Mutating a nanobody against dephospho-CoA kinase

The starting design is a 123-residue nanobody aimed at a dephospho-CoA kinase from the Patescibacteria group. Every structure and binding effect described here is computed, not measured.

Target sequence: MTAKNMIIGLTGKMAAGKGTVAGYLVEQGYVYHSLSDVLRGELERRGVPESIPNLIDVGNELRTIEGPGVLGKRILKMIQDADENKALADSIRHPAEIQALRHIQEFYLIGVDAPQAIRYKRMAARGRSGDEMTFDQFQENDNKQLKSDDPNSQQILDCLKQADYTIVNEGSLDELRQKIDSILKEMDRSAK

Starting nanobody: QVQLQESGGGLVQAGGSLRLSCAASERSIRLYNTGWFRQAPGREREFLAQIRGLSGSTYYAESVKDRTTISRDNAKNTVYLEMNNLNADDTGIYFCAAVEVVDDDDPPPYDYWGQGTQVTVSS

Residues are numbered sequentially along each chain, not by an antibody scheme. In the nanobody's CDR2, Leu54 and Ser55 lie against target Tyr32, while Ser55, Ser57 and Tyr59 hydrogen-bond to target Asp37. CDR3 presents an acidic run, Asp103 to Asp106, to target Arg40, Arg93 and Arg126. Framework residues Tyr60 and Lys65 reach target Glu44. Each step mutates the current lead, meaning the best nanobody so far, and is judged against it.

Step 1. Asp104Glu lengthens a CDR3 residue that hydrogen-bonds to target Tyr32, Ser34 and Ser91 and forms a salt bridge with target Arg40. Computed binding goes down, and the mutation is dropped. Glutamate keeps those partners and adds target Ser36, but the backbone hydrogen bond to Arg40 disappears, as does binder Asp103's bridge to target Arg93. The extra methylene probably nudges the loop out of position.

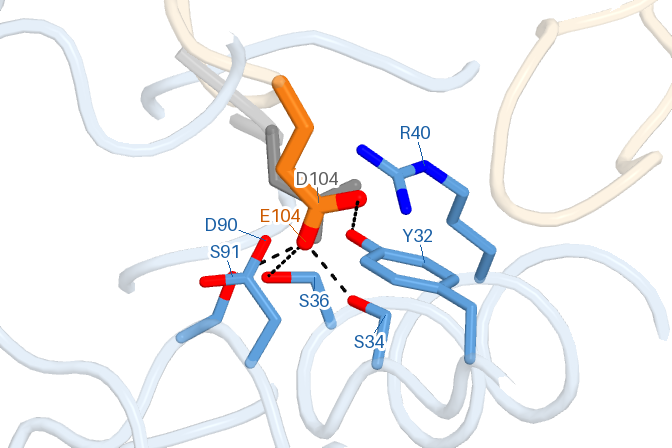
Asp104Glu, with the old side chain in gray, the new one in orange, and target residues including Tyr32, Ser34 and Arg40 in blue. The close-ups each come from a single predicted structure, whose polar contacts are dashed; the text follows the consensus of the predictions, so the two can differ.

Step 2. Arg52His changes a CDR2 residue lying against the like-charged target Arg40, and Asp105Glu extends an acid that engages target Ser36, Arg40 and Arg93. The variant underperforms badly in silico and is discarded. It cannot be placed reliably on the target, so contacts cannot show which mutation is responsible.

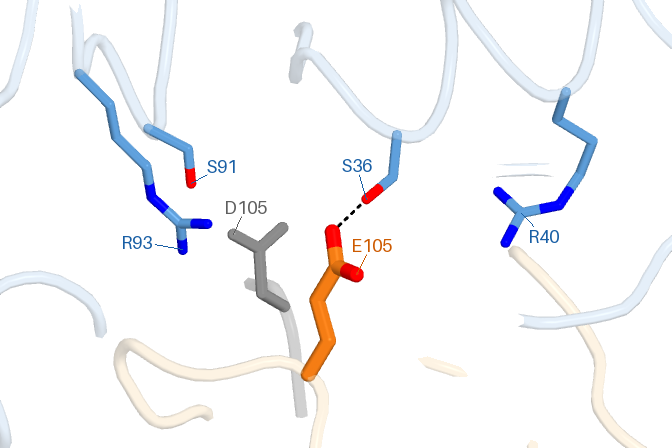
Asp105Glu, shown with target Ser36, Arg40, Ser91 and Arg93.

Step 3. Val102Thr and Pro108Ser add hydroxyls to CDR3. The valine rests on target Arg126 and bonds backbone to backbone with target Gly19, while the proline meets target Glu50. Computed binding is about unchanged, so the current lead stays. Thr102 gains hydrogen bonds to target Arg126 and the backbone of target Lys18 and Thr20. However, Ser108 has no lasting partner, and binder Asp103 and Asp105 lose polar contacts, so gains and losses may cancel.

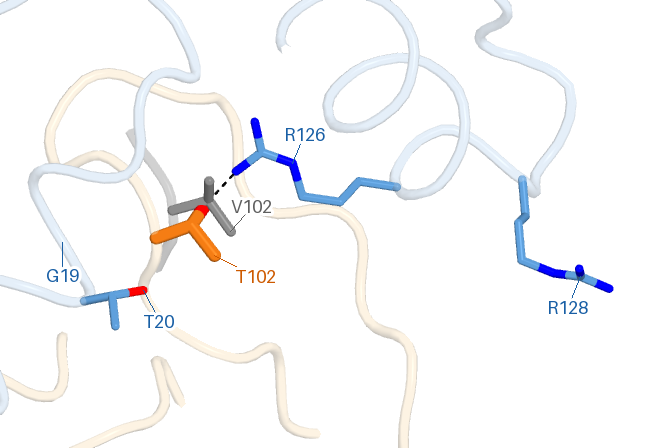
Val102Thr beside target Gly19, Thr20, Arg126 and Arg128.

Step 4. Ser57Trp and Tyr59Leu replace CDR2 residues that hydrogen-bond to target Asp37, with the tyrosine also leaning on target Arg40. The modelled interface improves, and this variant becomes the current lead. Trp57 spreads over Asp37, Arg40 and Gly41 on a target helix, while Leu59 makes no consistent contact. The broad indole plausibly outweighs the lost hydrogen bonds and some lost CDR3 salt bridges, although neither mutation is tested alone.

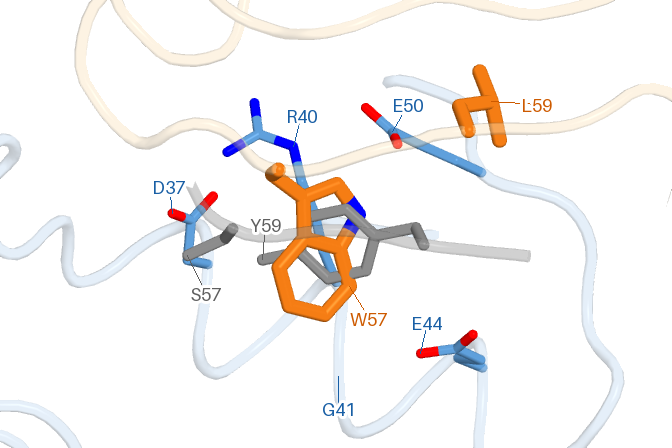
Ser57Trp and Tyr59Leu with target Asp37, Arg40, Gly41 and Glu44.

Step 5. Asp103Gly and Asp106Gly strip side chains from CDR3. In the current lead, Asp103 pairs with target Lys18 and bonds to the backbone of target Ala15, whereas Asp106 only grazes target Ile52. Computed binding goes down sharply, and neither is kept. The glycines make almost no contact, and binder Val102 loses its backbone bond to target Gly19. Lost charge and a floppier loop could both contribute.

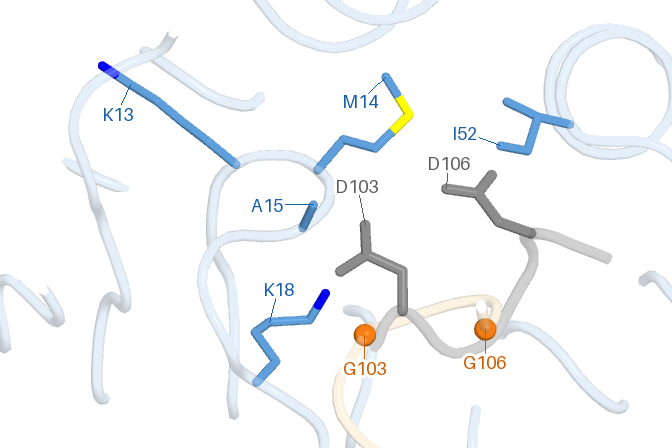
Asp103Gly and Asp106Gly with target Ala15, Lys18 and Ile52.

Step 6. Ser55Gly removes a CDR2 side chain that touches target Tyr32 and bonds to target Asp37, while Asp103Ser neutralizes the partner of target Lys18. The modelled interface deteriorates, leaving the current lead in place. Gly55 only brushes its former partners, Ser103 finds no stable contact, and binder Asp105 loses its bridge to target Arg93. Each smaller residue seems to give up a useful polar interaction.

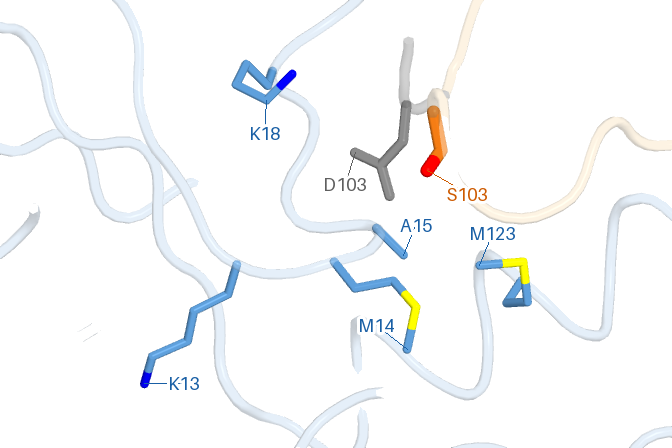
Asp103Ser near target Met14, Ala15 and Lys18.

Step 7. Val101Ile enlarges a CDR3 residue that skims target Gly19, and Val102Glu puts an acid where valine rests on target Arg126. The pair outperforms the current lead in silico and is carried forward. Glu102 keeps the valine's contacts and adds a salt bridge to Arg126, while Ile101 remains peripheral. The new charge pair is the likeliest explanation, though the two effects are not separated.

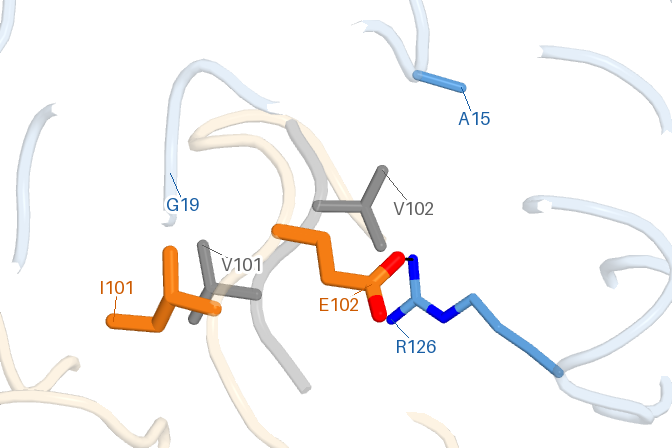
Val101Ile and Val102Glu with target Ala15, Gly19 and Arg126.

Step 8. Asp103Asn and Asp105Ser swap acids for neutral polar residues. Asp103 pairs with target Lys18, and Asp105 engages target Ser36, Arg40 and Arg93. Computed binding goes down, so both aspartates stay. Asn103 holds no partner, Ser105 merely grazes target Ile52, and binder Glu102 loses its backbone bond to target Gly19. Hydrogen-bonding groups apparently cannot stand in for charge on this basic surface.

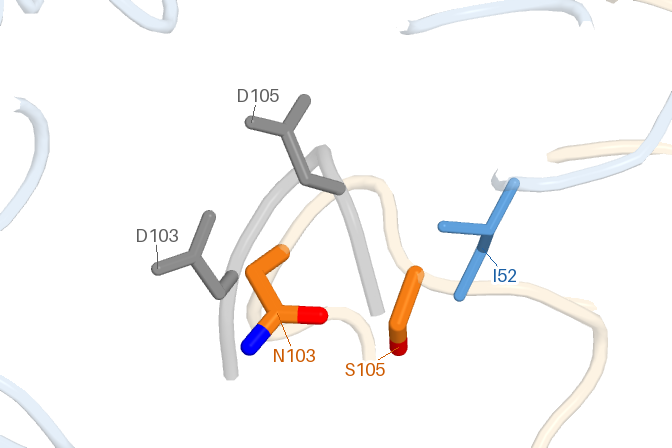
Asp103Asn and Asp105Ser with target Ile52, the old binder laid onto the new pose.

Step 9. Arg52Lys alters a residue that lies against target Arg40 and now pairs with target Glu50. Ser55Arg replaces the serine beside target Tyr32 and Asp37. This variant underperforms in silico and is set aside. Lys52 preserves the arginine's contacts, but Arg55 reaches target Glu44 instead, and the nanobody shifts, losing its backbone bond to target Gly19. Arginine may be too long for the serine's site.

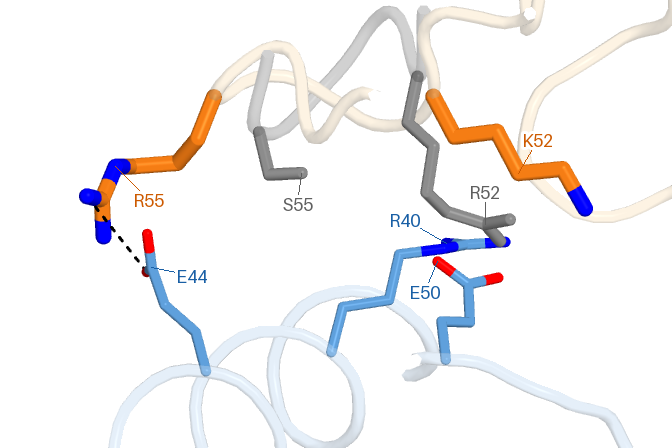
Arg52Lys and Ser55Arg with target Arg40, Glu44 and Glu50, the old binder overlaid on the new pose.

Step 10. Asp104Trp and Asp105Val put hydrophobic residues where the acids engage target Tyr32, Ser34, Ser36, Ser91, Arg40 and Arg93. The modelled interface deteriorates, and the pair is rejected. Trp104 lies against target Gln145, and Val105 hardly reaches target Ile52. Some new packing appears elsewhere, but it seems a poor exchange for the polar network.

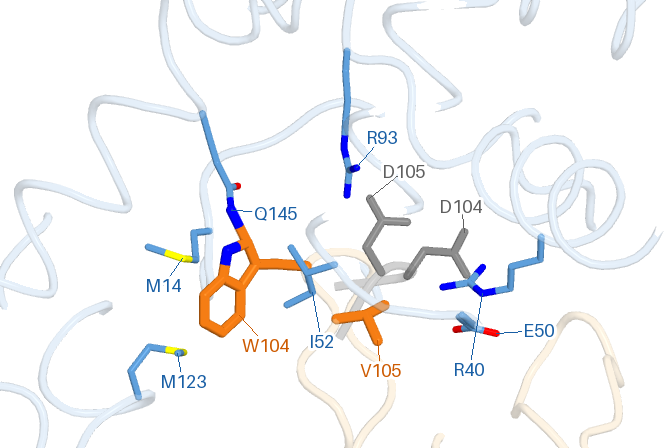
Asp104Trp and Asp105Val with target Arg40, Ile52, Arg93 and Gln145, the old binder superimposed on the new pose.

Step 11. Glu100Lys reverses a CDR3 charge at the fringe of target Arg126 and Arg128, and Pro109Asn replaces a proline resting on that same Arg128. Computed binding goes up, and both join the current lead. Lys100 has no persistent contact, and Asn109 only brushes Arg128. Binder Lys65 regains a salt bridge with target Glu44, while binder Leu54 leaves target Ala22. These contacts do not clearly explain the gain.

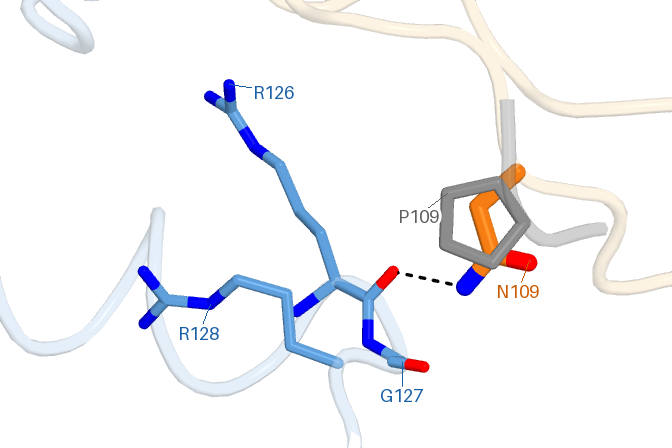
Pro109Asn alongside target Arg126, Gly127 and Arg128.

Step 12. Ser55Asp introduces an acid where serine touches target Tyr32 and hydrogen-bonds to target Asp37. Computed binding goes down steeply, and serine is retained. No dependable binding geometry emerges, but repulsion from Asp37 is a reasonable guess, perhaps compounded by the larger side chain.

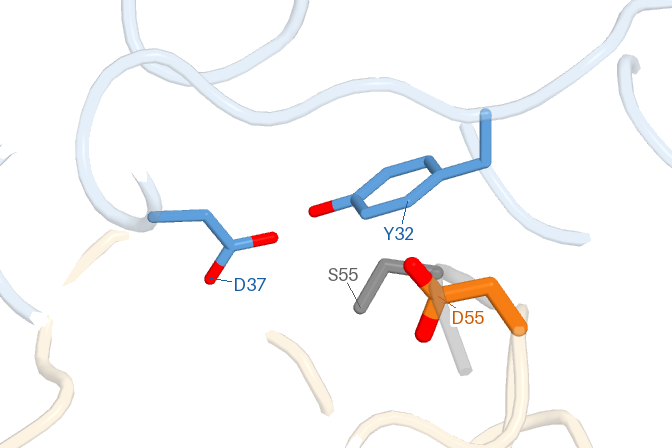
Ser55Asp with target Tyr32 and Asp37.

Step 13. Ser55Gln places a longer, neutral amide at the same site by target Tyr32 and Asp37, while Leu59Ile changes a residue with no regular partner. In silico, the variant underperforms by a wide margin and is not kept. Its placement is too uncertain to read contacts from. The result fits a preference for serine's size at binder position 55, although Ile59 may share the blame.

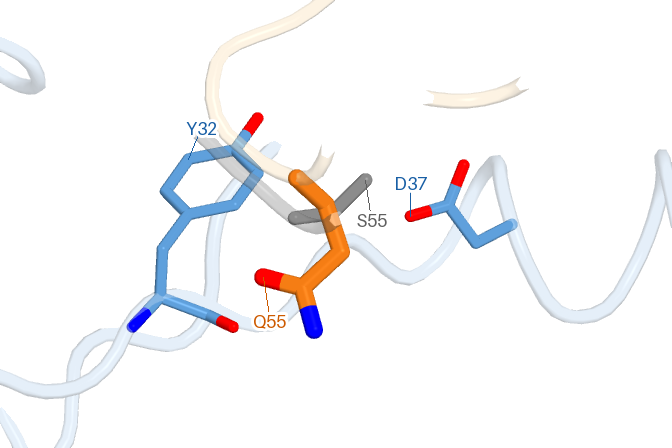
Ser55Gln with target Tyr32 and Asp37.

Step 14. Ser55Lys again replaces the partner of target Tyr32 and Asp37, and Asp104Lys reverses the charge held by target Arg40 and nearby hydroxyls. Computed binding goes far down, so the current lead stands. The model offers no trustworthy arrangement. Target Asp37 and Asp90 might seem to welcome lysines, but the added length and repulsion from Arg40 probably count for more.

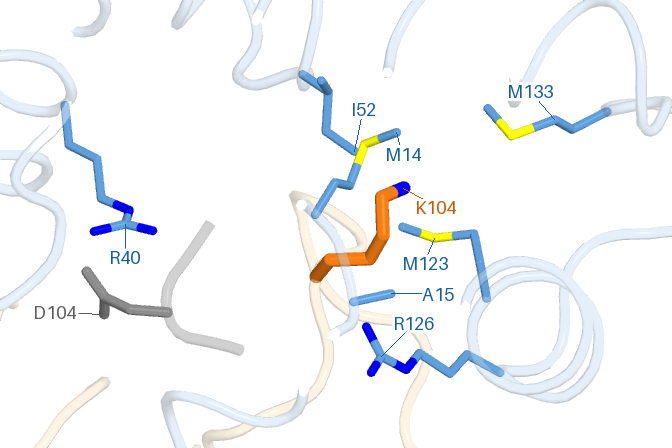
Asp104Lys with target Arg40, Ile52 and Arg126, the variant laid onto the earlier design's pose.

Step 15. Leu59Phe puts an aromatic ring where leucine has no settled contact. The modelled interface improves, and the mutation is adopted. Phe59 covers target Asp37, Arg40, Gly41 and Glu44. Binder Trp57 moves from Arg40 and Gly41 onto target Val38 and Met78, and binder Arg52 gains a salt bridge with Asp37. This mutation earns the credit alone, probably because the two rings together cover more of the helix.

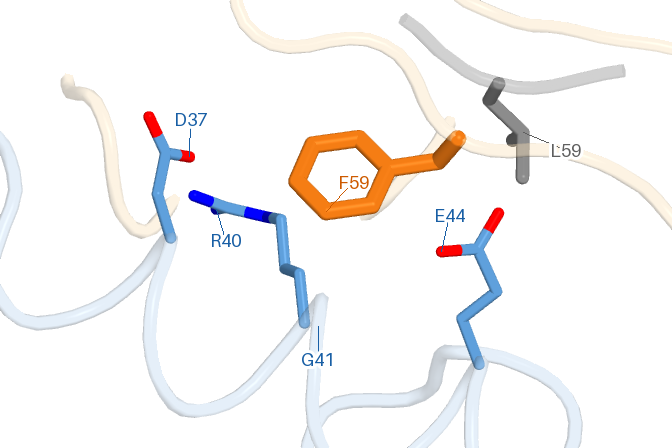
Leu59Phe with target Asp37, Arg40, Gly41 and Glu44.

Step 16. Trp57Tyr shrinks the ring lying on target Asp37, Val38 and Met78, while Asp104Glu lengthens the acid bonded to target Tyr32, Ser34, Ser91 and Arg40. The modelled interface deteriorates severely, and both are discarded. Tyr57 hydrogen-bonds to target Gly41 and Glu44, but binder Phe59 loses most of its packing. Glu104 keeps Arg40 yet loses the bonds to the hydroxyls. Both loops appear to be disturbed.

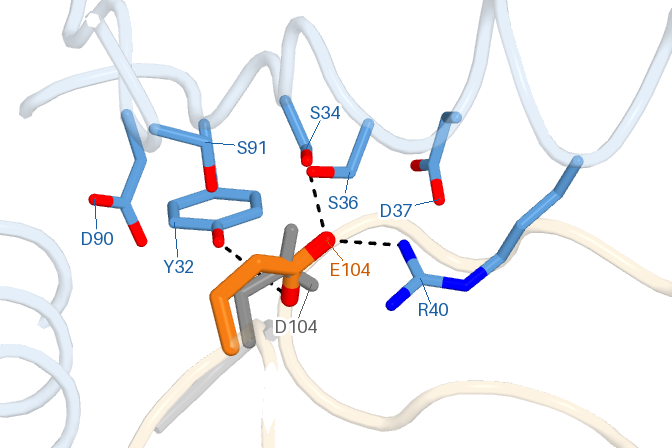
Asp104Glu among target Tyr32, Ser34, Arg40 and Ser91.

Step 17. Phe59Tyr adds a hydroxyl to the ring covering the target helix from Asp37 to Glu44, and Pro108Gly removes the proline touching target Glu50. The variant heavily underperforms in silico and is dropped. Tyr59 instead bonds to target Arg40 and meets Glu50, Gly108 has no stable contact, and binder Trp57 leaves target Val38. A displaced ring, a looser CDR3 or both could be responsible.

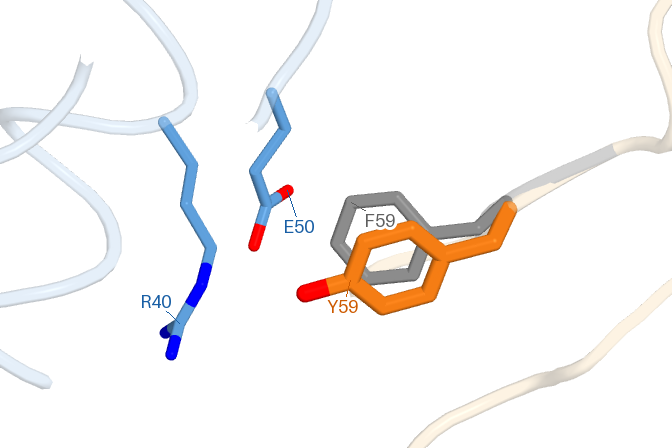
Phe59Tyr with target Arg40 and Glu50, the old binder laid onto the new pose.

Step 18. Asp105Tyr replaces an acid now engaging target Ser36, Ser91 and Arg93, and Pro107Trp enlarges the residue resting on target Ile52. Computed binding goes down greatly, so neither is retained. Tyr105 contacts target Ile52, Leu55, Arg93 and Gln154 but cannot form a salt bridge. Trp107 makes only glancing contact, and binder Glu102 loses its bridge to target Arg126. Again, bulk seems unable to replace charge pairing.

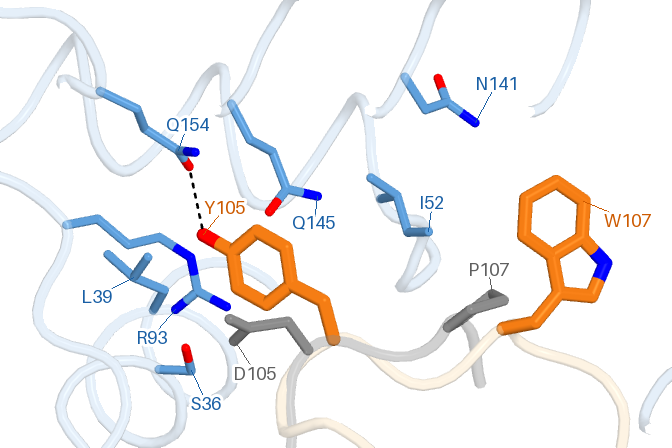
Asp105Tyr and Pro107Trp with target Ser36, Ile52, Arg93 and Gln154.

The best design overall is the one from step 15. Relative to the start, it carries Ser57Trp, Tyr59Phe (by way of leucine), Glu100Lys, Val101Ile, Val102Glu and Pro109Asn. It far outperforms the starting nanobody in silico, and its interface is modelled with confidence.

Final nanobody: QVQLQESGGGLVQAGGSLRLSCAASERSIRLYNTGWFRQAPGREREFLAQIRGLSGWTFYAESVKDRTTISRDNAKNTVYLEMNNLNADDTGIYFCAAVKIEDDDDPPNYDYWGQGTQVTVSS

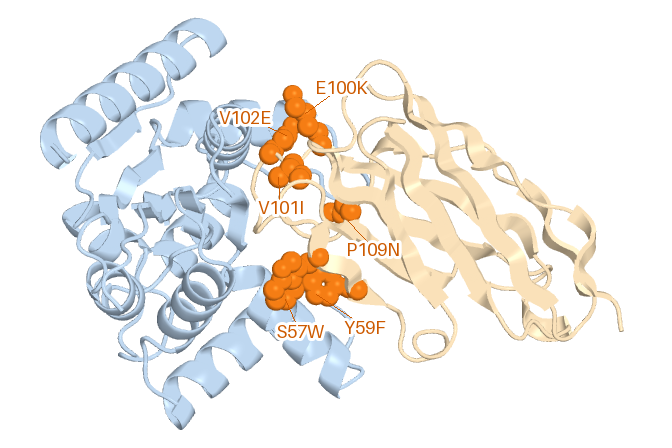
The final complex, with the target in pale blue, the binder in pale orange, and side chains that differ from the start as orange spheres.

The predictions favor a binder that meets this target with an acidic CDR3 and an aromatic CDR2. In CDR3, Glu102 and Asp106 pair with target Arg126, Asp103 with target Lys18, Asp105 with target Arg93, and Asp111 with target Arg128. Binder position 104 favors aspartate specifically, to meet target Arg40 and the hydroxyls of target Tyr32, Ser34 and Ser91. Even glutamate does less well there. The backbone bond from binder position 102 to target Gly19 also looks worth preserving, as do binder Pro107 and Pro108, though those are only changed alongside other residues.

In CDR2, the predictions favor tryptophan at 57 and phenylalanine at 59 over the target helix, with a small serine at 55 beside target Tyr32 and Asp37. Every variant that replaces this serine underperforms in silico. The other changes to avoid are neutralizing or enlarging binder residues 103 to 105 and, more tentatively, putting glycine into the contact loops.